# Side chains at the interface of a minibinder and a NIPSNAP domain-containing protein

The target was a NIPSNAP domain-containing protein.

Target sequence: MKILQRGIMKIAPGKMAEAMELNQKLMAISSRYGMPTTGMRMYRPFTGGGDAMHTIVFELEWDSLTEMAAFYEKMMADPEWQAQMSEWDMVLENHQVELYSVMS

Starting minibinder: HRPVVLESPAESLFSGKRWAKAVLEEEHEKLSDEEVEDIMAFIRFLIKLADFLIERMPKGGRYHTRAKEAKRQLKEILKGFEKR

The two are predicted to dock like this:
Amino acid sequence: MKILQRGIMKIAPGKMAEAMELNQKLMAISSRYGMPTTGMRMYRPFTGGGDAMHTIVFELEWDSLTEMAAFYEKMMADPEWQAQMSEWDMVLENHQVELYSVMS
Amino acid sequence: HRPVVLESPAESLFSGKRWAKAVLEEEHEKLSDEEVEDIMAFIRFLIKLADFLIERMPKGGRYHTRAKEAKRQLKEILKGFEKR
């Protein structure tokens, strides 16, 4: 069952540059554990309310929930990932993750 | 009122548990064997995430308590899929 992961990040005002720097570090860690690049996209809302200017949407496609789970188990064990969590606290107001089953 | 980043793994756990419960209650009889196995693997990952949080969150704190309850509920949900 193919899965679309969509992360919706609300960035604290004035923290967009820091968030992008943290994202680069996170991508480097993720590539070590073989994160797929299929369907990987980042978006900013084109229109919306006041908080829309600070929103980033990240999308990634997984071939299965099993693949996704195996990847995140490896990530959780990584000390660099664990250390990043407090840094993300400084830049995020909110983070939601949605999972969609891809219909054929 | 979303939790801060330190709580992002916790929100993933709670959201995943809510989703898994809904799937068990509403859809599990319509799923293929492959889909069921895939969901069960995800639930086992959520249980490991709960263990990670239980180990690292302050004992007696609300997130420690919520992670323990989420783990218990995830084990029950997993049993529900196993009975399919």
């Amino acid at each position: 069952m193919k899965i679309l992961q969509r992360g919706i990040m609300k960035i604290a005002p004035g923290k967009m540059a820091e968030a992008m720097e943290l994202n680069q570090k996170l991508m480097a860690i993720s590539s070590r554990y073989g994160m797929p690049t299929t369907g990987m996209r980042m978006y900013r809302p084109f229109t919306g309310g006041g908080d829309a200017m600070h929103t980033i949407v990240f999308e990634l496609e997984w071939d299965s929930l099993t693949e996704m789970a195996a990847f995140y188990e490896k990530m959780m064990a990584d000390p660099e990932w664990q250390a990043q969590m407090s840094e993300w606290d400084m830049v995020l107001e909110n983070h939601q993750v949605e999972l969609y089953s891809v219909m054929s | 009122h979303r939790p801060v980043v330190l709580e992002s793994p916790a929100e993933s756990l709670f959201s995943g548990k809510r989703w898994a419960k809904a799937v068990l209650e509403e859809e599990h009889e319509k799923l293929s064997d492959e889909e069921v196995e895939d969901i069960m693997a995800f639930i086992r990952f959520l249980i490991k995430l709960a263990d990670f949080l239980i180990e690292r969150m302050p004992k007696g704190g609300r997130y420690h308590t919520r992670a323990k309850e989420a783990k218990r509920q995830l084990k029950e949900i997993l049993k529900g899929f196993e009975k399919r």

All structures and binding outcomes described here were computed, not measured.

## The binder's first and second helices

The first step made two replacements in the binder, L to Y at position 6 and A to W at position 41. L6, in helix 1, had no stable target contact, while A41, in helix 2, rested against target T66. Upon these replacements, the complex was predicted to form far less readily. No reliable binding arrangement emerged. Tryptophan may have been too bulky beside T66, although either change could have been responsible. The starting sequence remained the working design.

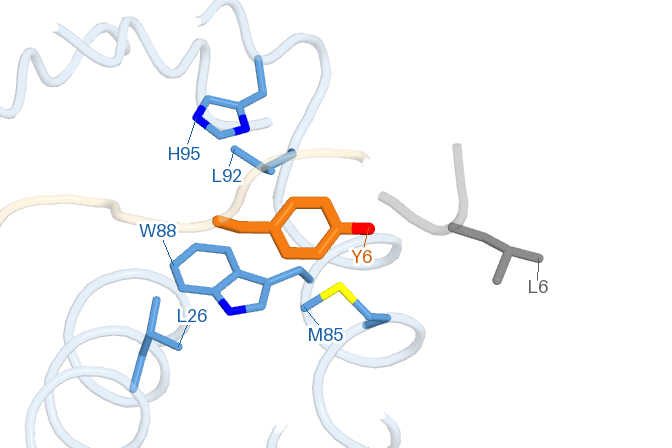
L to Y at position 6, overlaid on the earlier pose near target M85, W88 and L92, with the old side chain gray, the new one orange and target residues blue. Here and below, any dashes link polar atoms that lie close in one sampled model; the discussion ignores those that don't recur across predictions.

The next step combined V to N at position 5 with D to S at position 38. V5 lay against target M85 and D89, with a backbone hydrogen bond to D89. D38 touched target S64 and L65 and hydrogen-bonded to L65 and T66. With this pair, the modeled complex seemed far more loosely bound. The binder could not be placed with confidence, perhaps because a hydrophobic contact and a polar anchor were disturbed together.

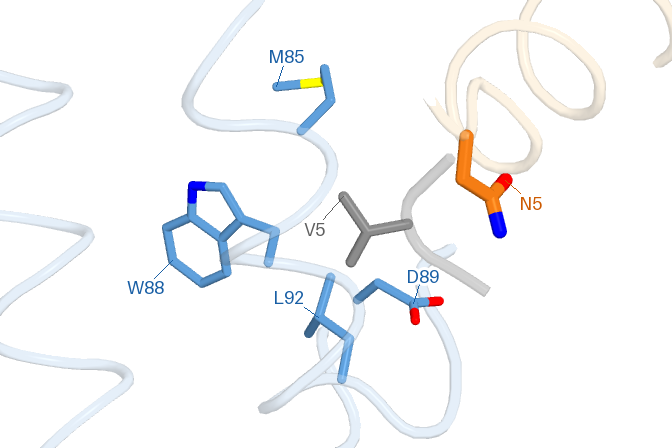
V to N at position 5, overlaid on the earlier pose beside target M85, W88, D89 and L92.

In helix 2, F to M at position 42 came with F to V at position 45. F42 contacted target L65 and L99, and F45 spread across target A69, Y72, E73 and M76. This binder was predicted to hold the target far more loosely. Its position was uncertain, but removing both rings probably left a largely nonpolar surface poorly covered.

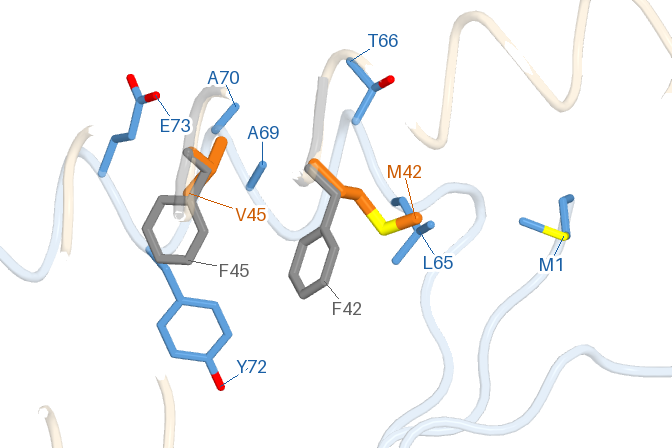
F to M at position 42 and F to V at position 45, overlaid on the earlier pose near target L65, A69, Y72 and E73.

## The periphery and the patch around target T66

E to D at position 35, in helix 2, was paired with Y to H at position 63, in helix 3. Neither original residue touched the target consistently. The prediction made this pair a loser for binding. D35 only grazed target M1 and H63 found no steady partner, so the contacts did not explain the loss.

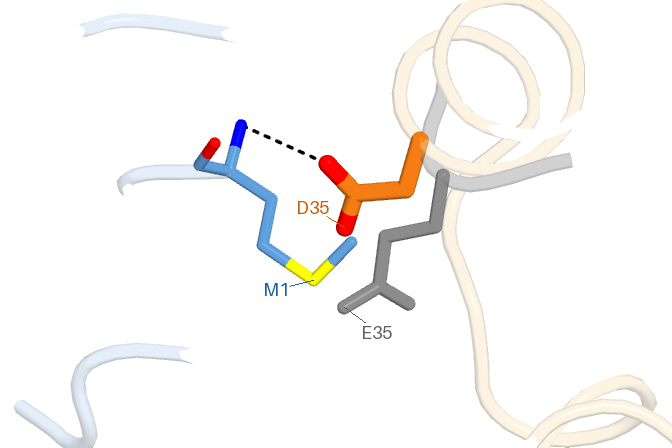
E to D at position 35, beside target M1.

K to R at position 17 changed a helix 1 residue with no lasting target contact. Once it was introduced, the computed interaction weakened. R17 made no lasting contact either, but the binder shifted and its P9 met target W81. Since the positive charge was preserved, the effect was presumably subtle and indirect.

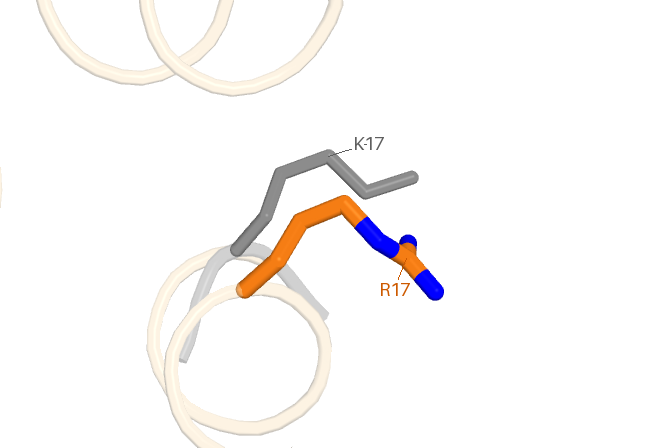
K to R at position 17, with no target residue near enough to draw.

D to S at position 38 was then tried alone. The aspartate had hydrogen-bonded to the backbone of target L65 and T66, and to the T66 side chain. When this replacement was modeled, the complex was destabilized, and no dependable pose remained. A carboxylate suits the exposed backbone NH groups at the start of a helix, and the shorter, uncharged serine probably could not fill that role.

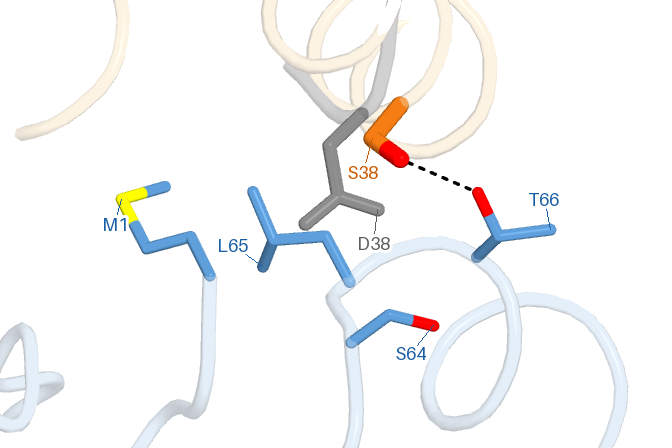
D to S at position 38, with target M1, S64, L65 and T66.

A to L at position 41 enlarged the binder residue resting on target T66. Upon this replacement, the complex was expected to form less readily. L41 merely brushed T66, and the binder moved: its P9 reached target W81 and its S15 hydrogen-bonded to the backbone of target V97, while its K48 lost its packing against target E73. As the earlier tryptophan variant also suggested, there seemed to be little room here.

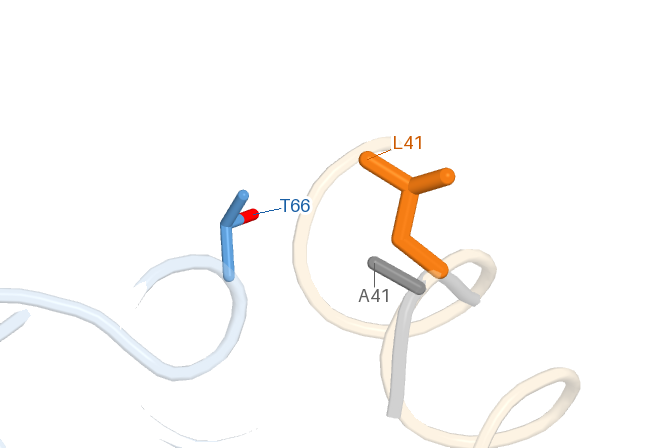
A to L at position 41, facing target T66.

The following step joined L to R at position 6 with K to T at position 48. L6 lacked a steady partner, whereas K48 formed a salt bridge with target E73. With both changes, the predicted complex seemed more loosely bound. Its geometry was unresolved. Threonine could not supply the charge for that bridge, a plausible cost, though the arginine may also have contributed.

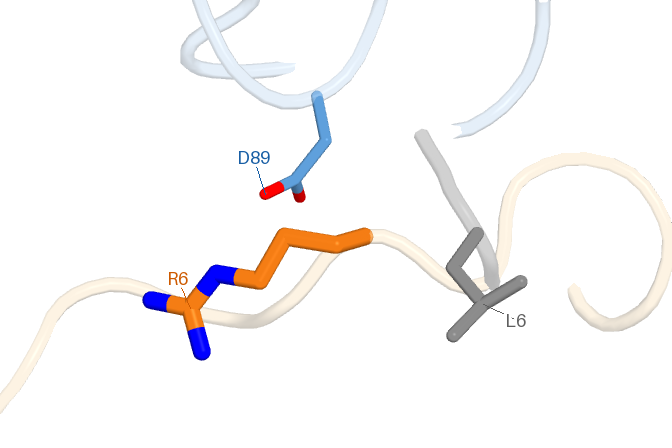
L to R at position 6, overlaid on the earlier pose near target D89.

## A binder loop and the surface around target W81

Still on the starting sequence, K to R at position 17 was combined with M to L at position 57, in the loop after helix 2. Neither old residue steadily engaged the target. This binder was predicted to grip the target far more tightly, and it became the working design.

R17 and L57 made no stable target contacts themselves, yet binder V4 now packed against target L92 and H95, and binder L6 against target M85. Because R17 alone had been unfavorable, the comparison pointed to L57, on its own or together with R17. It may have adjusted the binder's internal packing and seated helix 1 better.

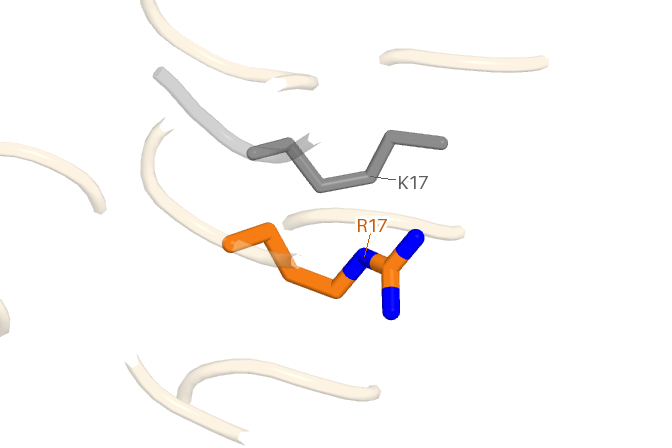
K to R at position 17, with no target residue within drawing range.

F to P at position 52 replaced a helix 2 ring that now lay against target M76, W81 and M85. By prediction, this was a heavy loser for binding, and no trustworthy pose was found. Proline lacks both the broad ring and the backbone NH that a helix uses for hydrogen bonding, so packing and helix shape probably suffered together.

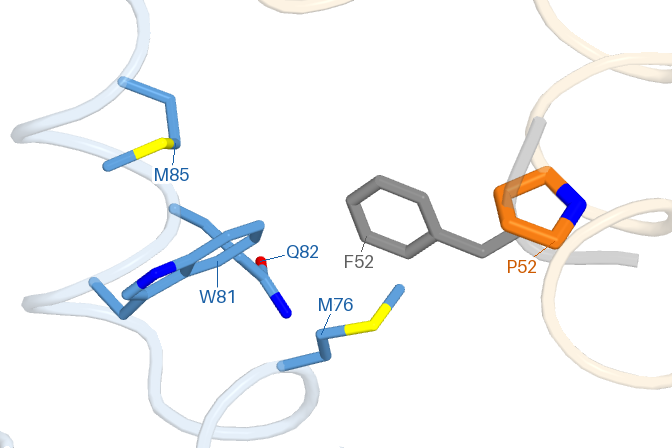
F to P at position 52, among target M76, W81, Q82 and M85.

P to M at position 9 changed a helix 1 residue that had no persistent target contact in the working design. Once it was introduced, the modeled interaction strengthened greatly, and M9 was carried forward with R17 and L57.

M9 settled against target M76 and W81. Binder R2 gained a hydrogen bond to the backbone of target E93, and binder F52 reached target Q82, although V4 drew back from target H95 and L49 from target M76. The flexible, nonpolar methionine likely filled space that proline could not reach, and removing proline may also have steadied the helix.

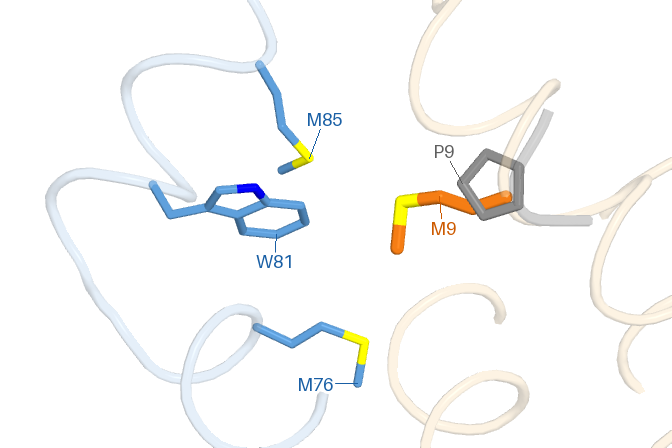
P to M at position 9, with target M76, W81 and M85.

## Target Y72, the strand at L99 and outlying binder positions

F to L at position 45 was tested with R to K at position 56. F45 covered target A69, Y72, E73 and M76, while R56 just reached target Q82. When the pair was modeled, the complex was essentially unaffected, and neither change was kept. L45 retained only A69 and Y72, and binder W19 lost its contact with target L65. Meanwhile K56 hydrogen-bonded to Q82 and binder L49 regained M76, so gains may have offset losses.

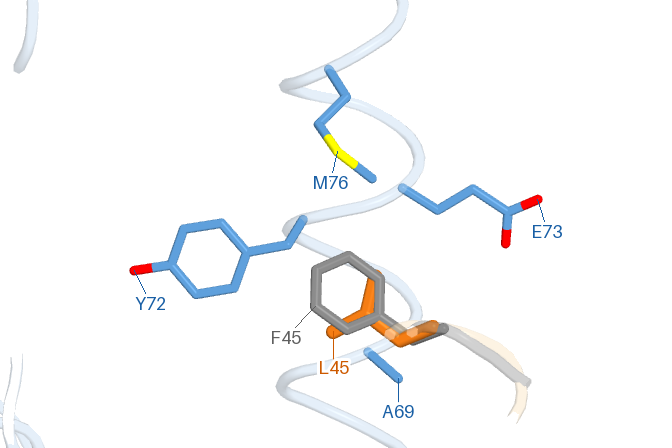
F to L at position 45, facing target A69, Y72, E73 and M76.

Next came S to H at position 12 and I to M at position 39. S12 skimmed target V97, and I39 sat against target M1. Upon these replacements, the complex was computed to form less readily. H12 packed against target L99, but M39 made only glancing contact with target M1 and L65. Losing the branched isoleucine's fit, or placing a polar ring beside leucine, could have been the cost.

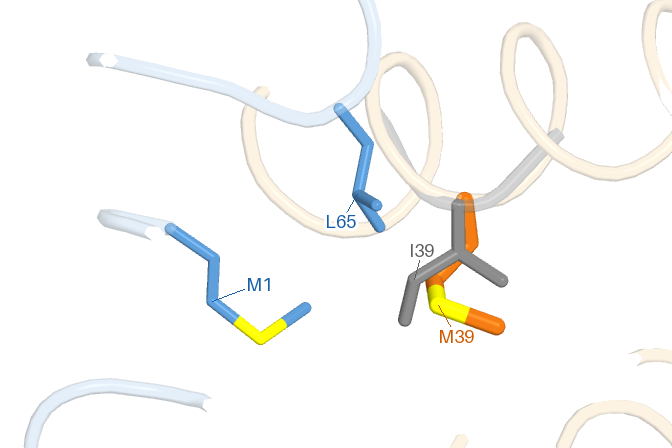
I to M at position 39, near target M1 and L65.

S to A at position 12 accompanied H to N at position 64. S12 had its faint contact with target V97, and H64, in helix 3, had no steady one. With these changes, the predicted complex seemed about as tightly bound, and the working design stood. Neither new residue engaged the target, suggesting that the serine hydroxyl contributed little.

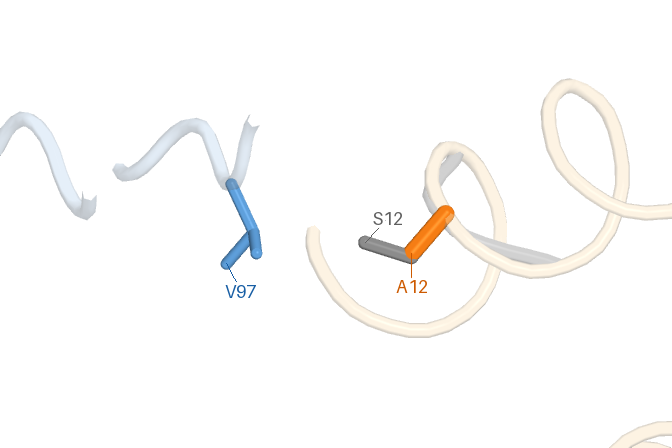
S to A at position 12, near target V97.

S to T at position 32, in a loop, and A to L at position 70, in helix 3, altered binder residues without regular target contacts. This variant was expected to bind much like the working design and was set aside. T32 and L70 also stayed out of the interface, and the fold apparently accommodated them.

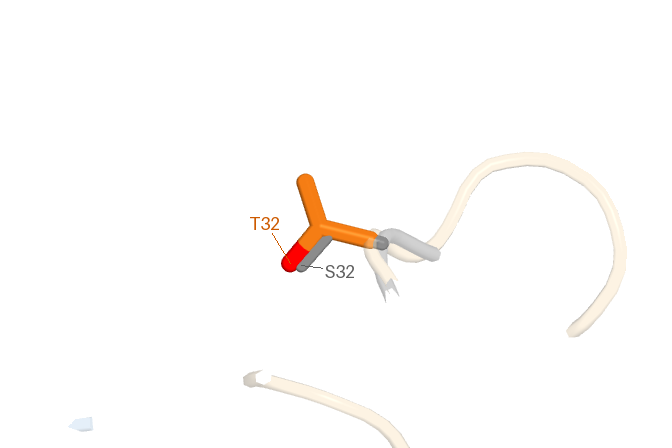
S to T at position 32, with no target residue close enough to show.

Another step paired F to Y at position 45 with L to M at position 49. F45 occupied the patch around target Y72, and L49 lightly touched target M76. The prediction made the pair neutral for binding, and it was not adopted. Y45 contacted target A69, Y72 and M76 but not E73, while M49 leaned on M76. Keeping an aromatic ring probably preserved most of the packing.

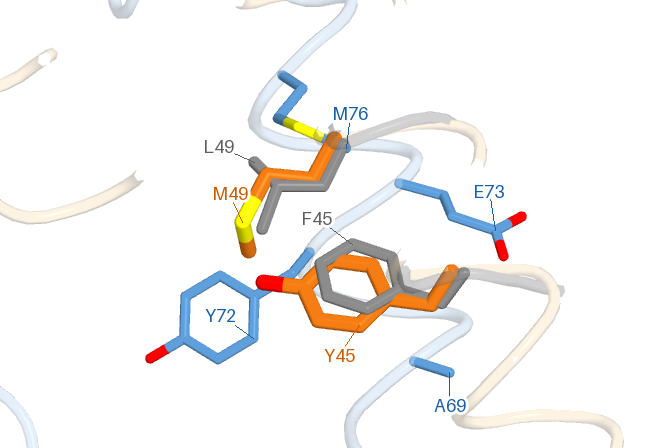
F to Y at position 45 and L to M at position 49, with target A69, Y72, E73 and M76.

L to Q at position 49 placed a polar side chain at that same light contact with target M76. Once it was introduced, the computed interaction persisted almost unaltered, so leucine stayed. Q49 packed against M76 as methionine had, suggesting that closer contact from this position added little.

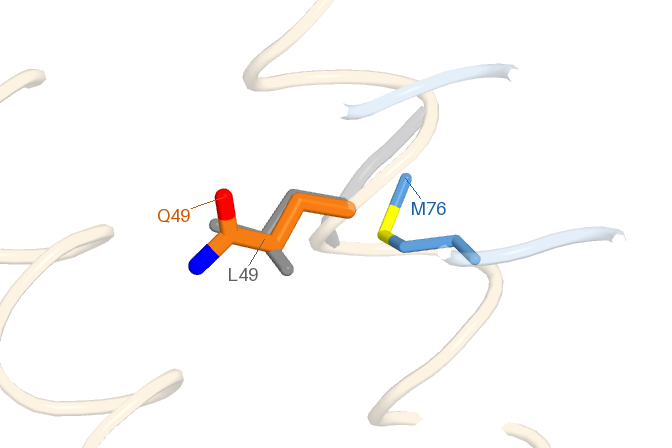
L to Q at position 49, beside target M76.

S to L at position 12 put a larger, nonpolar residue where serine had skimmed target V97. When it was modeled, the complex was about as stable as before, and serine was retained. L12 reached target L99 without evident benefit. Position 12 thus appeared tolerant of both small and moderately large side chains.

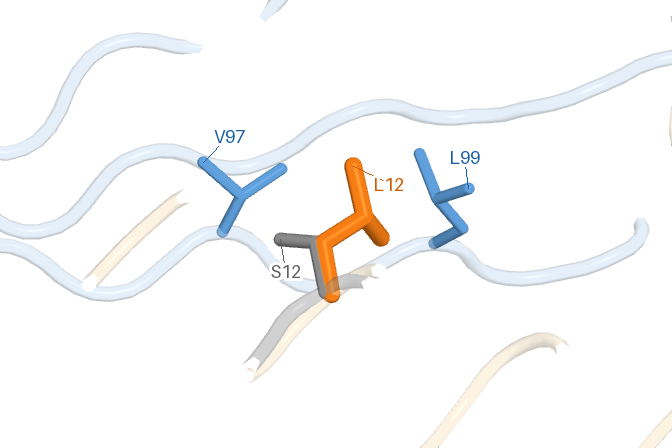
S to L at position 12, with target V97 and L99.

## The binder's N-terminus

H to K at position 1 was combined with P to R at position 3. H1 hydrogen-bonded to the backbone of target D89 and rested on target M90, while P3 grazed D89. Upon these replacements, the complex was predicted to form about as readily, and the working design was unchanged. K1 lost the histidine's contacts, and R3 still only grazed D89. Contacts at a chain end, which is often mobile, may have been worth little.

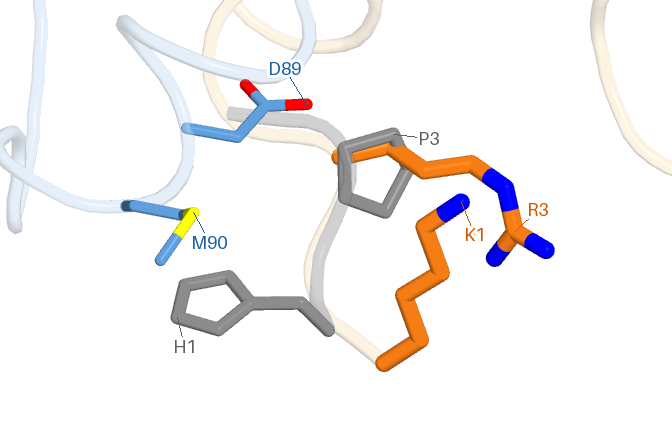
H to K at position 1 and P to R at position 3, near target D89 and M90.

## The whole interface

The best design carried P to M at position 9, K to R at position 17 and M to L at position 57. It was predicted to bind far better than the starting minibinder, with a confidently modeled interface.

Final sequence: HRPVVLESMAESLFSGRRWAKAVLEEEHEKLSDEEVEDIMAFIRFLIKLADFLIERLPKGGRYHTRAKEAKRQLKEILKGFEKR

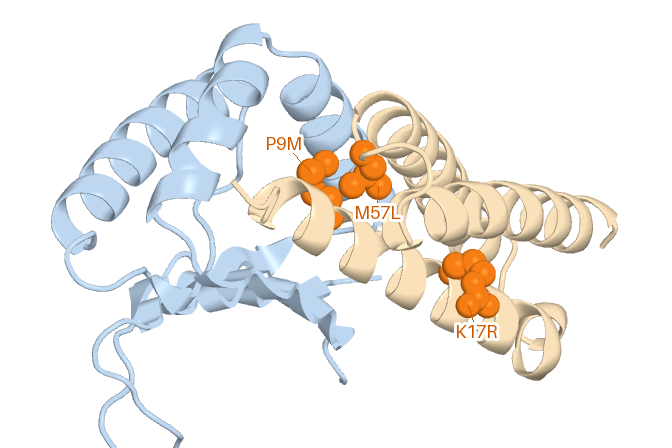
The final complex, with the target pale blue, the binder pale orange and side chains that differ from the start as orange spheres.

The predictions favored a broad nonpolar binder face with polar anchors at its edges. M9 and F52 covered target M76 and W81, V4, V5 and L6 lay around target M85 and L92, and F42 and F45 spanned target L65, L99 and Y72. Position 45 accepted leucine or tyrosine, each alongside another replacement. The models preferred aspartate at position 38, against the backbone of target L65 and T66, and small alanine at position 41. The best design also kept lysine at position 48 opposite target E73, and had leucine at position 57, away from the interface and tested only with R17.

The predictions argued against bulk at position 41, serine at position 38, proline at position 52, and removing the rings at positions 42 and 45 together. Extra contact from positions 12 and 49 brought no predicted gain, whereas a flexible hydrophobic side chain at position 9, reaching target M76 and W81, was strongly favored.